The surface of the DnrO protein covered by this nanobody is largely helical, with small and aliphatic residues lying among charged side chains, and loops completing the site. All structures and outcomes described here are computed, with no binding measurement behind them.

Target sequence: MKSKYLGVLVSVAFLMSGVTQAAGSASEHQHHSHASSAPQTLQLNAGSKWKTDATLRQVMNDINQAMTKALPRIHRNEFSNEGYQALARTIGQEVAHAVEHCKLEPKADGMLHLLIAELMGGAEAMEGKTTASRKAGAVRVREALKAYGKYFQHPGWTVPRG

Starting nanobody: EVQLVESGGGVVQPGGSLRLSCAASGFTSYILYMYWYRQAAGIERELIASIALAGVTEYVDSVKGRFTISRDNSENTMYLQMNSLRAEDTGLYYCAAKEFDSSGELKDYWGQGTLVTVSS

Predicted starting complex, target first:
Amino acid sequence: MKSKYLGVLVSVAFLMSGVTQAAGSASEHQHHSHASSAPQTLQLNAGSKWKTDATLRQVMNDINQAMTKALPRIHRNEFSNEGYQALARTIGQEVAHAVEHCKLEPKADGMLHLLIAELMGGAEAMEGKTTASRKAGAVRVREALKAYGKYFQHPGWTVPRG
Amino acid sequence: EVQLVESGGGVVQPGGSLRLSCAASGFTSYILYMYWYRQAAGIERELIASIALAGVTEYVDSVKGRFTISRDNSENTMYLQMNSLRAEDTGLYYCAAKEFDSSGELKDYWGQGTLVTVSS
Repeated sequence: MKSKYLGVLVSVAFLMSGVTQAAGSASEHQHHSHASSAPQTLQLNAGSKWKTDATLRQVMNDINQAMTKALPRIHRNEFSNEGYQALARTIGQEVAHAVEHCKLEPKADGMLHLLIAELMGGAEAMEGKTTASRKAGAVRVREALKAYGKYFQHPGWTVPRG
Repeated sequence: EVQLVESGGGVVQPGGSLRLSCAASGFTSYILYMYWYRQAAGIERELIASIALAGVTEYVDSVKGRFTISRDNSENTMYLQMNSLRAEDTGLYYCAAKEFDSSGELKDYWGQGTLVTVSS
């Protein structure tokens, strides 16, 4: 379980806003109706998967490959705490790279951030920083990878074994 | 400037209910996580509940079944419905949040807290 941190970061500049999960769909062309909000659930782009860029596809391939290698040992309870921490760092570094460099349409970016939250939540649990077990963290990441394939265009995408 | 502002604290008798709110403003991106922490006098702050952008929740055992966390992404507001309150729930309740900033760094932000007192 994650305990408290006295080194809480103080004040950083930023900006923010939100929209319900039904908003931002591609069903209607809207201008500036809500600033920087994500829906609460994943949605297709008017029945189609969201376009991706090369950076996002590389990031997701790297995470998928790392998970594919680790999951068999995780399911057999043969994966060490140090292994979980290293896997979590890999996921965190890849997600940070996507956040910094990925260039998607605003609505696709909102959908992507729903997945980013699940990837990072799983990674945090793998590090032992949440109320969930490390193994539950890995399952959470795998489920995010499955959802990615369902909603985003990524040629050759396969779900890690489970 | 990022701000998290808690409200809804107060004095309540054991068995009563309160609803806390945390209004978030000034974030530059999506708030990936929002959290409630609790701090009783003289002890360390403890995480009690969390909610992800997609609505996935986690709770510590001591509040499961009594407290419900929720969020409204369109308002960037999080809530904590607290039912069946006990004297042990007395404390300062903090909202916290995580986002990636524009440089790709994951940042934590904290509110100033709202006081909940459960006494007969």

Residues are numbered sequentially along each chain, not by an antibody scheme. In the starting model, the binder's Tyr30, Leu32 and Tyr33 (CDR1) and Leu53 (CDR2) lie along the target's helical stretch from Gly110 to Gly121, while Phe100 (CDR3) covers a hydrophobic patch. The binder's Glu58 and Lys98 form salt bridges with target Arg140 and Glu124, respectively. Each variant is built on the current lead, initially this design.

The first variant combines Y33F and A54S. Tyr33 rests on target Ala117 and Gly121 and hydrogen-bonds to their backbone, while Ala54 in CDR2 grazes target Gln40, Leu114 and Glu118. With both mutations, the binder is predicted to bind far less avidly, and they are dropped. No reliable pose emerges. Losing the hydroxyl while keeping the bulky ring may be costly, but the serine could also be responsible.

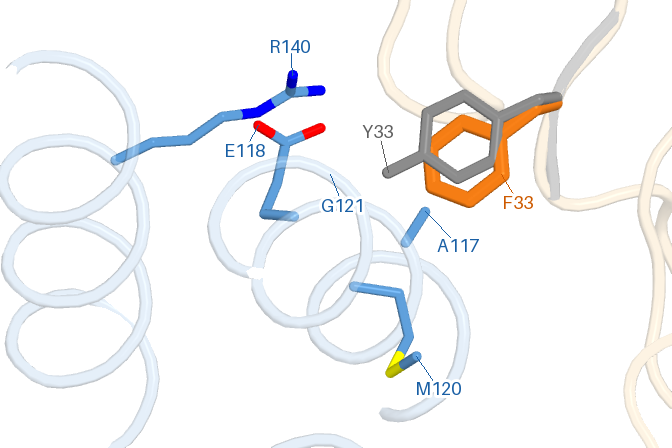
Y33F laid onto the earlier pose, with the old side chain gray, the new one orange, and target residues including Ala117 and Gly121 blue. The close-ups each come from a single predicted structure, whose polar contacts are dashed; the text follows the consensus of the predictions, so the two can differ.

Y109L replaces a CDR3 tyrosine that has no persistent target contact. Benchmarked against the current lead, the variant ranks far lower for predicted binding. The pose shifts and the leucine likewise finds no partner, so the contacts do not explain the loss.

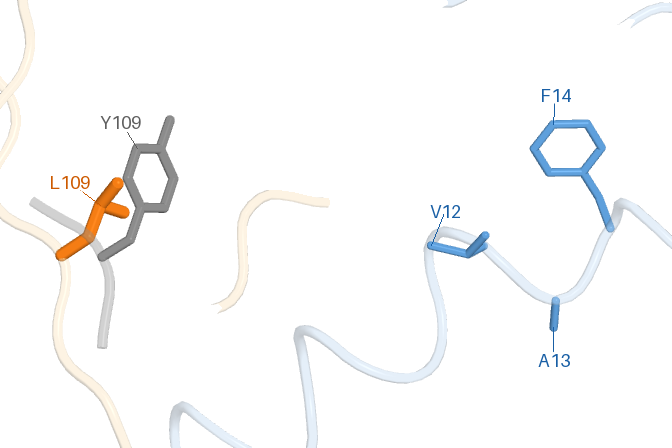
Y109L, with target Val12, Ala13 and Phe14.

E99R reverses the charge of another CDR3 residue without a stable partner on the target. Applied to this binder, it is predicted to be highly detrimental. The complex cannot be modelled with confidence; an arginine beside the binder's own Lys98 might disturb the loop, though this is conjecture.

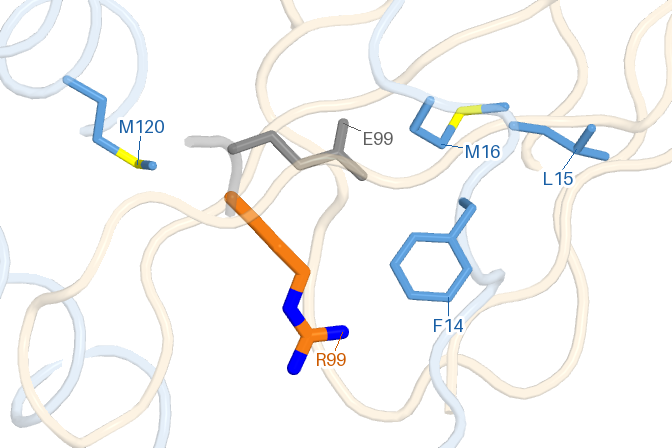
E99R, with target Phe14, Leu15, Met16 and Met120.

G104W puts a large aromatic group on a CDR3 glycine that brushes target Ala96 and Val99. The binder bearing it is expected to stick far worse than the current lead, which remains the starting design. No dependable pose is found. Tryptophan may crowd the helix, or the loop may need the flexibility of glycine.

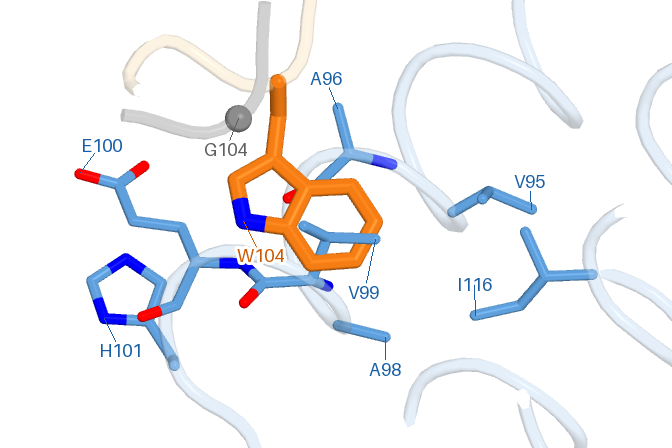
G104W laid onto the earlier pose, with target Ala96, Val99 and Glu100.

Y33L substitutes a shorter, aliphatic side chain for the tyrosine that bonds to the backbone of target Ala117 and Gly121. With Y33L, the model suggests, the binder may well bind more avidly, and this variant becomes the current lead. Leu33 settles against target Met120 and Gly121 in a shifted pose. The binder's Tyr35 gains packing and a hydrogen bond with target Glu124, and framework Leu47 meets target Thr131, although Phe100 loses target Ile116. The old backbone hydrogen bonds thus appear dispensable, perhaps because removing the ring lets the binder seat itself differently.

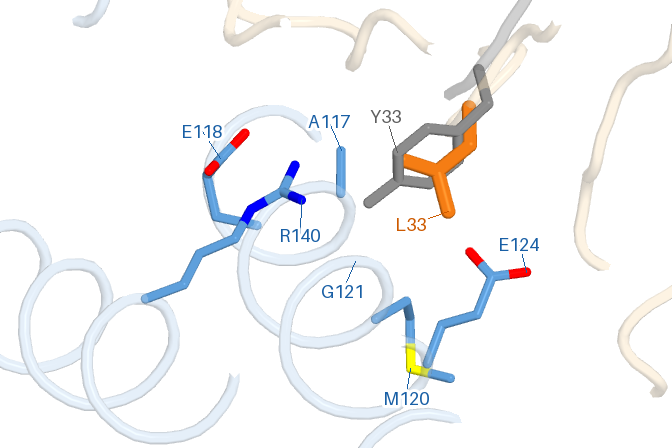
Y33L, with target Ala117, Met120, Gly121 and Glu124.

The next variant pairs G26L with F100Y. Gly26 in CDR1 makes no lasting contact, whereas Phe100 lies against target Val95, Ala96, Val99 and Met120. Set against the current lead, it ranks far lower for computed binding. It has no trustworthy pose. Burying a hydroxyl in this nonpolar patch would plausibly be unfavorable, but that effect is not separated from the loss of glycine.

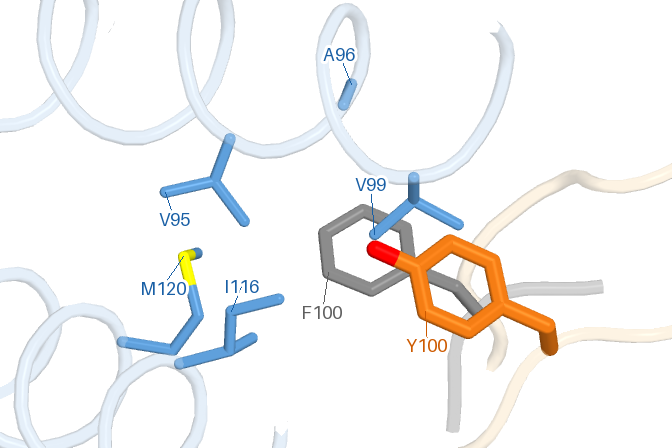
F100Y laid onto the earlier pose, with target Val95, Ala96, Val99, Ile116 and Met120.

Y35A and A52L alter, respectively, the CDR1 tyrosine bonded to target Glu124 and a CDR2 alanine just within reach of target Ala117, Glu118 and Arg140. Together they are predicted to be strongly detrimental. The binding mode is left undefined. Alanine cannot supply the hydrogen bond, and leucine may fit poorly beside charged residues; either could account for the result.

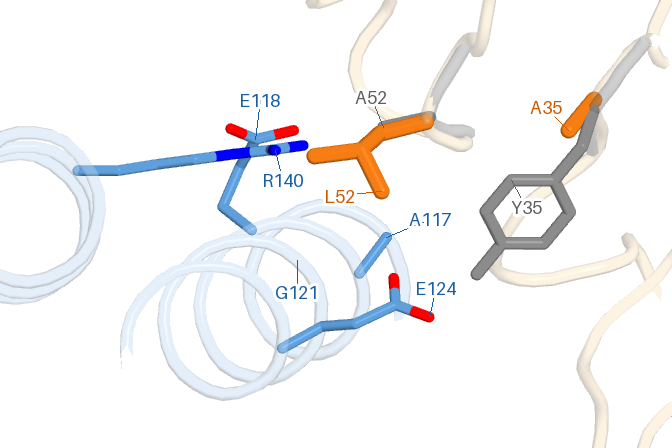
A52L and Y35A laid onto the earlier pose, with target Glu118, Glu124 and Arg140.

G26N and Y30L both fall in CDR1, where Gly26 has no regular partner and Tyr30 leans on target Gly110 and His113. The binder bearing them is modelled as adhering far less well than the current lead. No convincing pose results. Leucine may cover this surface less effectively than a flat ring, although replacing Gly26 again confounds the comparison.

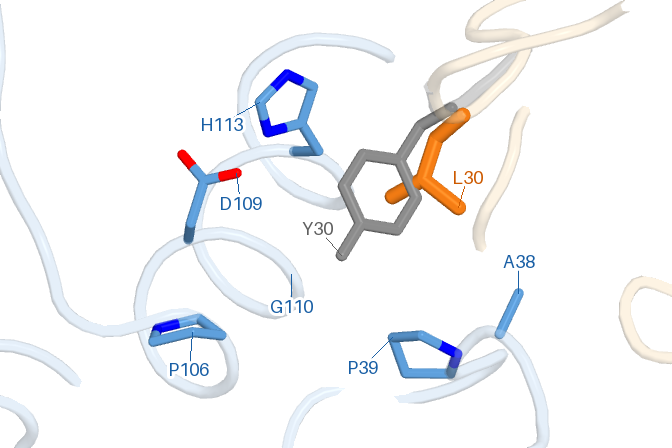
Y30L laid onto the earlier pose, with target Ala38, Gly110 and His113.

A54E and S103N change an alanine now resting on target Leu114 and a CDR3 serine that skims target Glu100. With these mutations, the binder is expected to bind far less avidly. Glu54 lies near target Glu118, suggesting charge repulsion, and Asn103 makes no stable contact. As the pose shifts, the binder's Tyr30 backbone, Leu32 and Glu99 engage target His113, but Tyr30 loses its packing on Gly110 and His113, and Phe100 leaves target Met120.

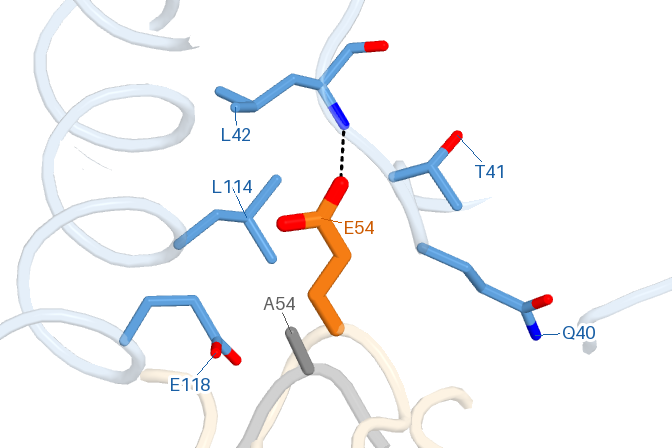
A54E, with target Gln40, Leu114 and Glu118.

L53Y and G104I enlarge two residues: Leu53, which sits against target His113 and Leu114, and Gly104, which only just reaches target Ala96. Compared with the current lead, the variant ranks far lower for predicted binding. Its placement is uncertain. Crowding at either site is possible, and a cost at position 104 would agree with G104W.

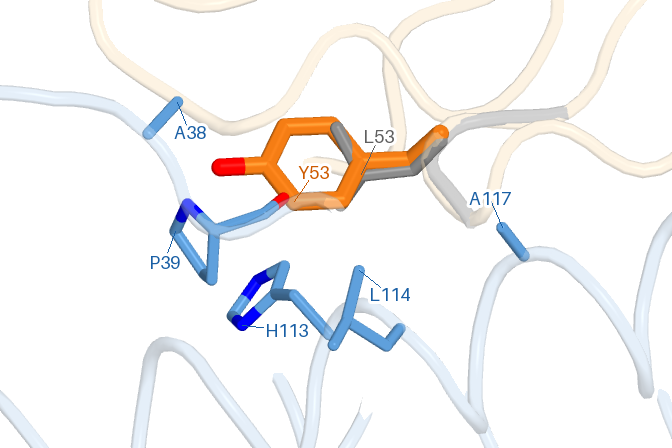
L53Y laid onto the earlier pose, with target His113, Leu114 and Ala117.

L53Y is then combined with Y30A, so that both mutations affect residues touching target His113, along with Leu114 and Gly110, respectively. The pair is predicted to be very harmful to binding. Again no pose is well supported. Removing one ring and adding another may spoil the fit around the histidine, but neither mutation is tested alone.

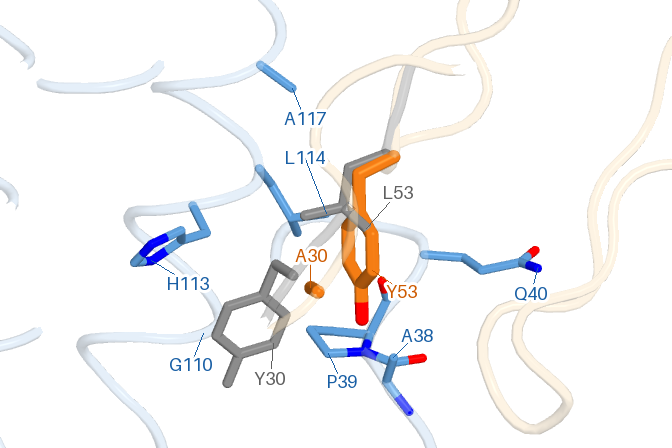
L53Y and Y30A laid onto the earlier pose, with target Gly110, His113 and Leu114.

K107L removes a positive charge from a CDR3 position with no sustained target contact. The binder bearing it is predicted to stick better than the current lead and takes its place, carrying Y33L and K107L. Leu107 also lacks a partner, but the pose shifts and Phe100 regains target Ile116. The benefit is presumably indirect, perhaps arising from the conformation of CDR3.

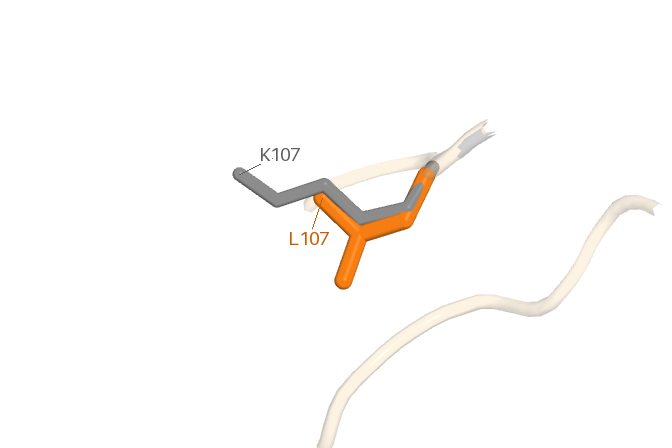
K107L, with the old binder laid onto the new pose and no target residue near enough to be drawn.

D101Y and S103R replace CDR3 residues in glancing contact with target Val99 and Glu100, respectively. With both, the binder is predicted to bind less avidly, and the current lead stands. Tyr101 finds no steady partner, and Arg103 only grazes target Ala96 and Glu100. In the altered pose, framework Arg71 and Asn73 gain backbone hydrogen bonds to target Gln40, and the binder's Leu106 meets target Met120. However, Leu33 loses that methionine and Tyr35 releases target Glu124, which may outweigh the gains.

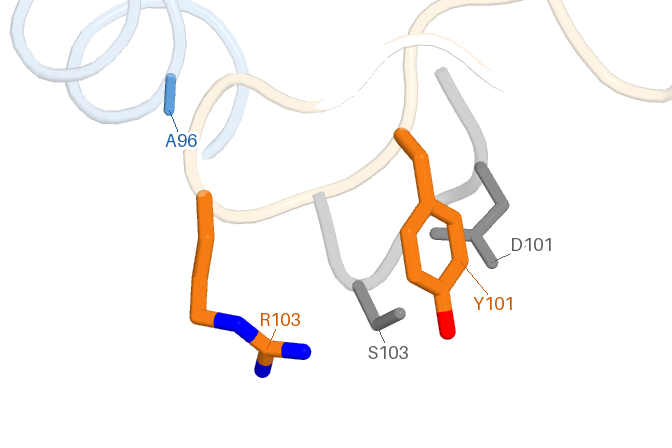
S103R and D101Y with target Ala96, the old binder laid onto the new pose.

A52S and E105I modify the alanine bordering target Ala117, Glu118 and Arg140, and a CDR3 glutamate with no consistent contact. Benchmarked against the current lead, the variant ranks higher for predicted binding, and both mutations are carried forward. The pose adjusts, with Ser52 hydrogen-bonding to target Glu118 and Ala54 packing against the same residue. A small hydroxyl donor suits a carboxylate and offers a plausible explanation, although Ile105, which holds no target contact, may contribute indirectly.

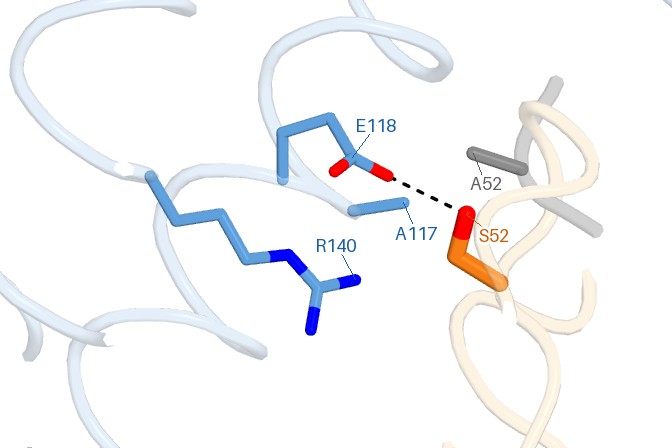
A52S, with target Ala117, Glu118 and Arg140.

Y35N exchanges the tyrosine that packs and hydrogen-bonds with target Glu124 for a shorter polar residue. Applied to this binder, it is predicted to be severely detrimental. No reliable pose remains. Asparagine can donate a hydrogen bond but probably lacks the reach and packing surface of tyrosine, a reading consistent with the variant containing Y35A.

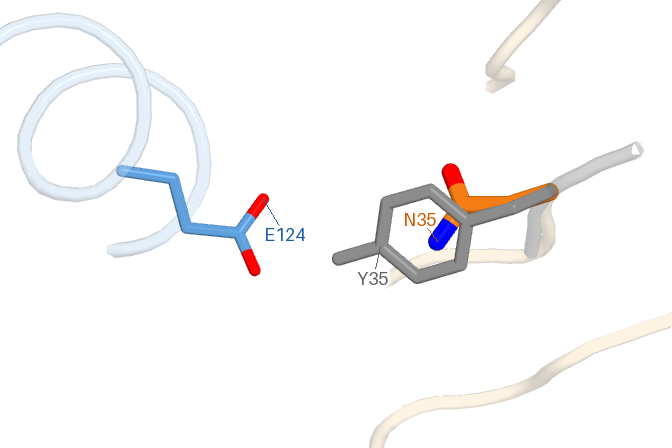
Y35N laid onto the earlier pose, with target Glu124.

The best design of the series carries Y33L, A52S, E105I and K107L. It ranks far above the start for predicted binding, and its interface is modelled with confidence.

Final nanobody: EVQLVESGGGVVQPGGSLRLSCAASGFTSYILLMYWYRQAAGIERELIASISLAGVTEYVDSVKGRFTISRDNSENTMYLQMNSLRAEDTGLYYCAAKEFDSSGILLDYWGQGTLVTVSS

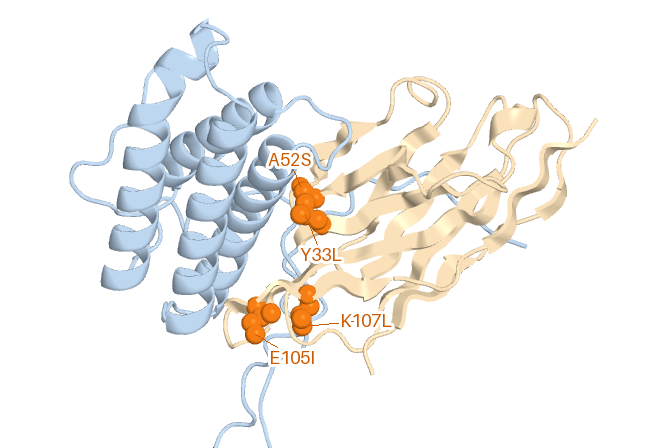
The whole final complex, with the target pale blue, the binder pale orange, and side chains that differ from the start as orange spheres.

Against this surface of DnrO, the predictions favor a hydrophobic center supported by polar contacts. The binder's Phe100 covers target Val95, Ala96, Val99, Ile116 and Met120. Leucines at binder positions 32, 33 and 53 follow the target helix from His113 to Gly121, with leucine preferred to tyrosine at 33, and Tyr30 lays a ring against target Ala38, Gly110 and His113. Among the target's charged residues, Glu124 is served by a long aromatic donor at binder position 35 and by Lys98, Arg140 by Glu58, and Glu118 apparently by a small donor at 52.

The predictions argue against shortening the binder's Tyr35 or adding bulk at Gly104. More tentatively, since the evidence comes from paired mutations, they disfavor an acid at 54, a hydroxyl on Phe100, large residues at 52, tyrosine at 53, and replacement of Tyr30 or Gly26. CDR3 residues without steady target contacts also matter: the predictions favor leucine over lysine at 107, but glutamate over arginine at 99 and tyrosine over leucine at 109.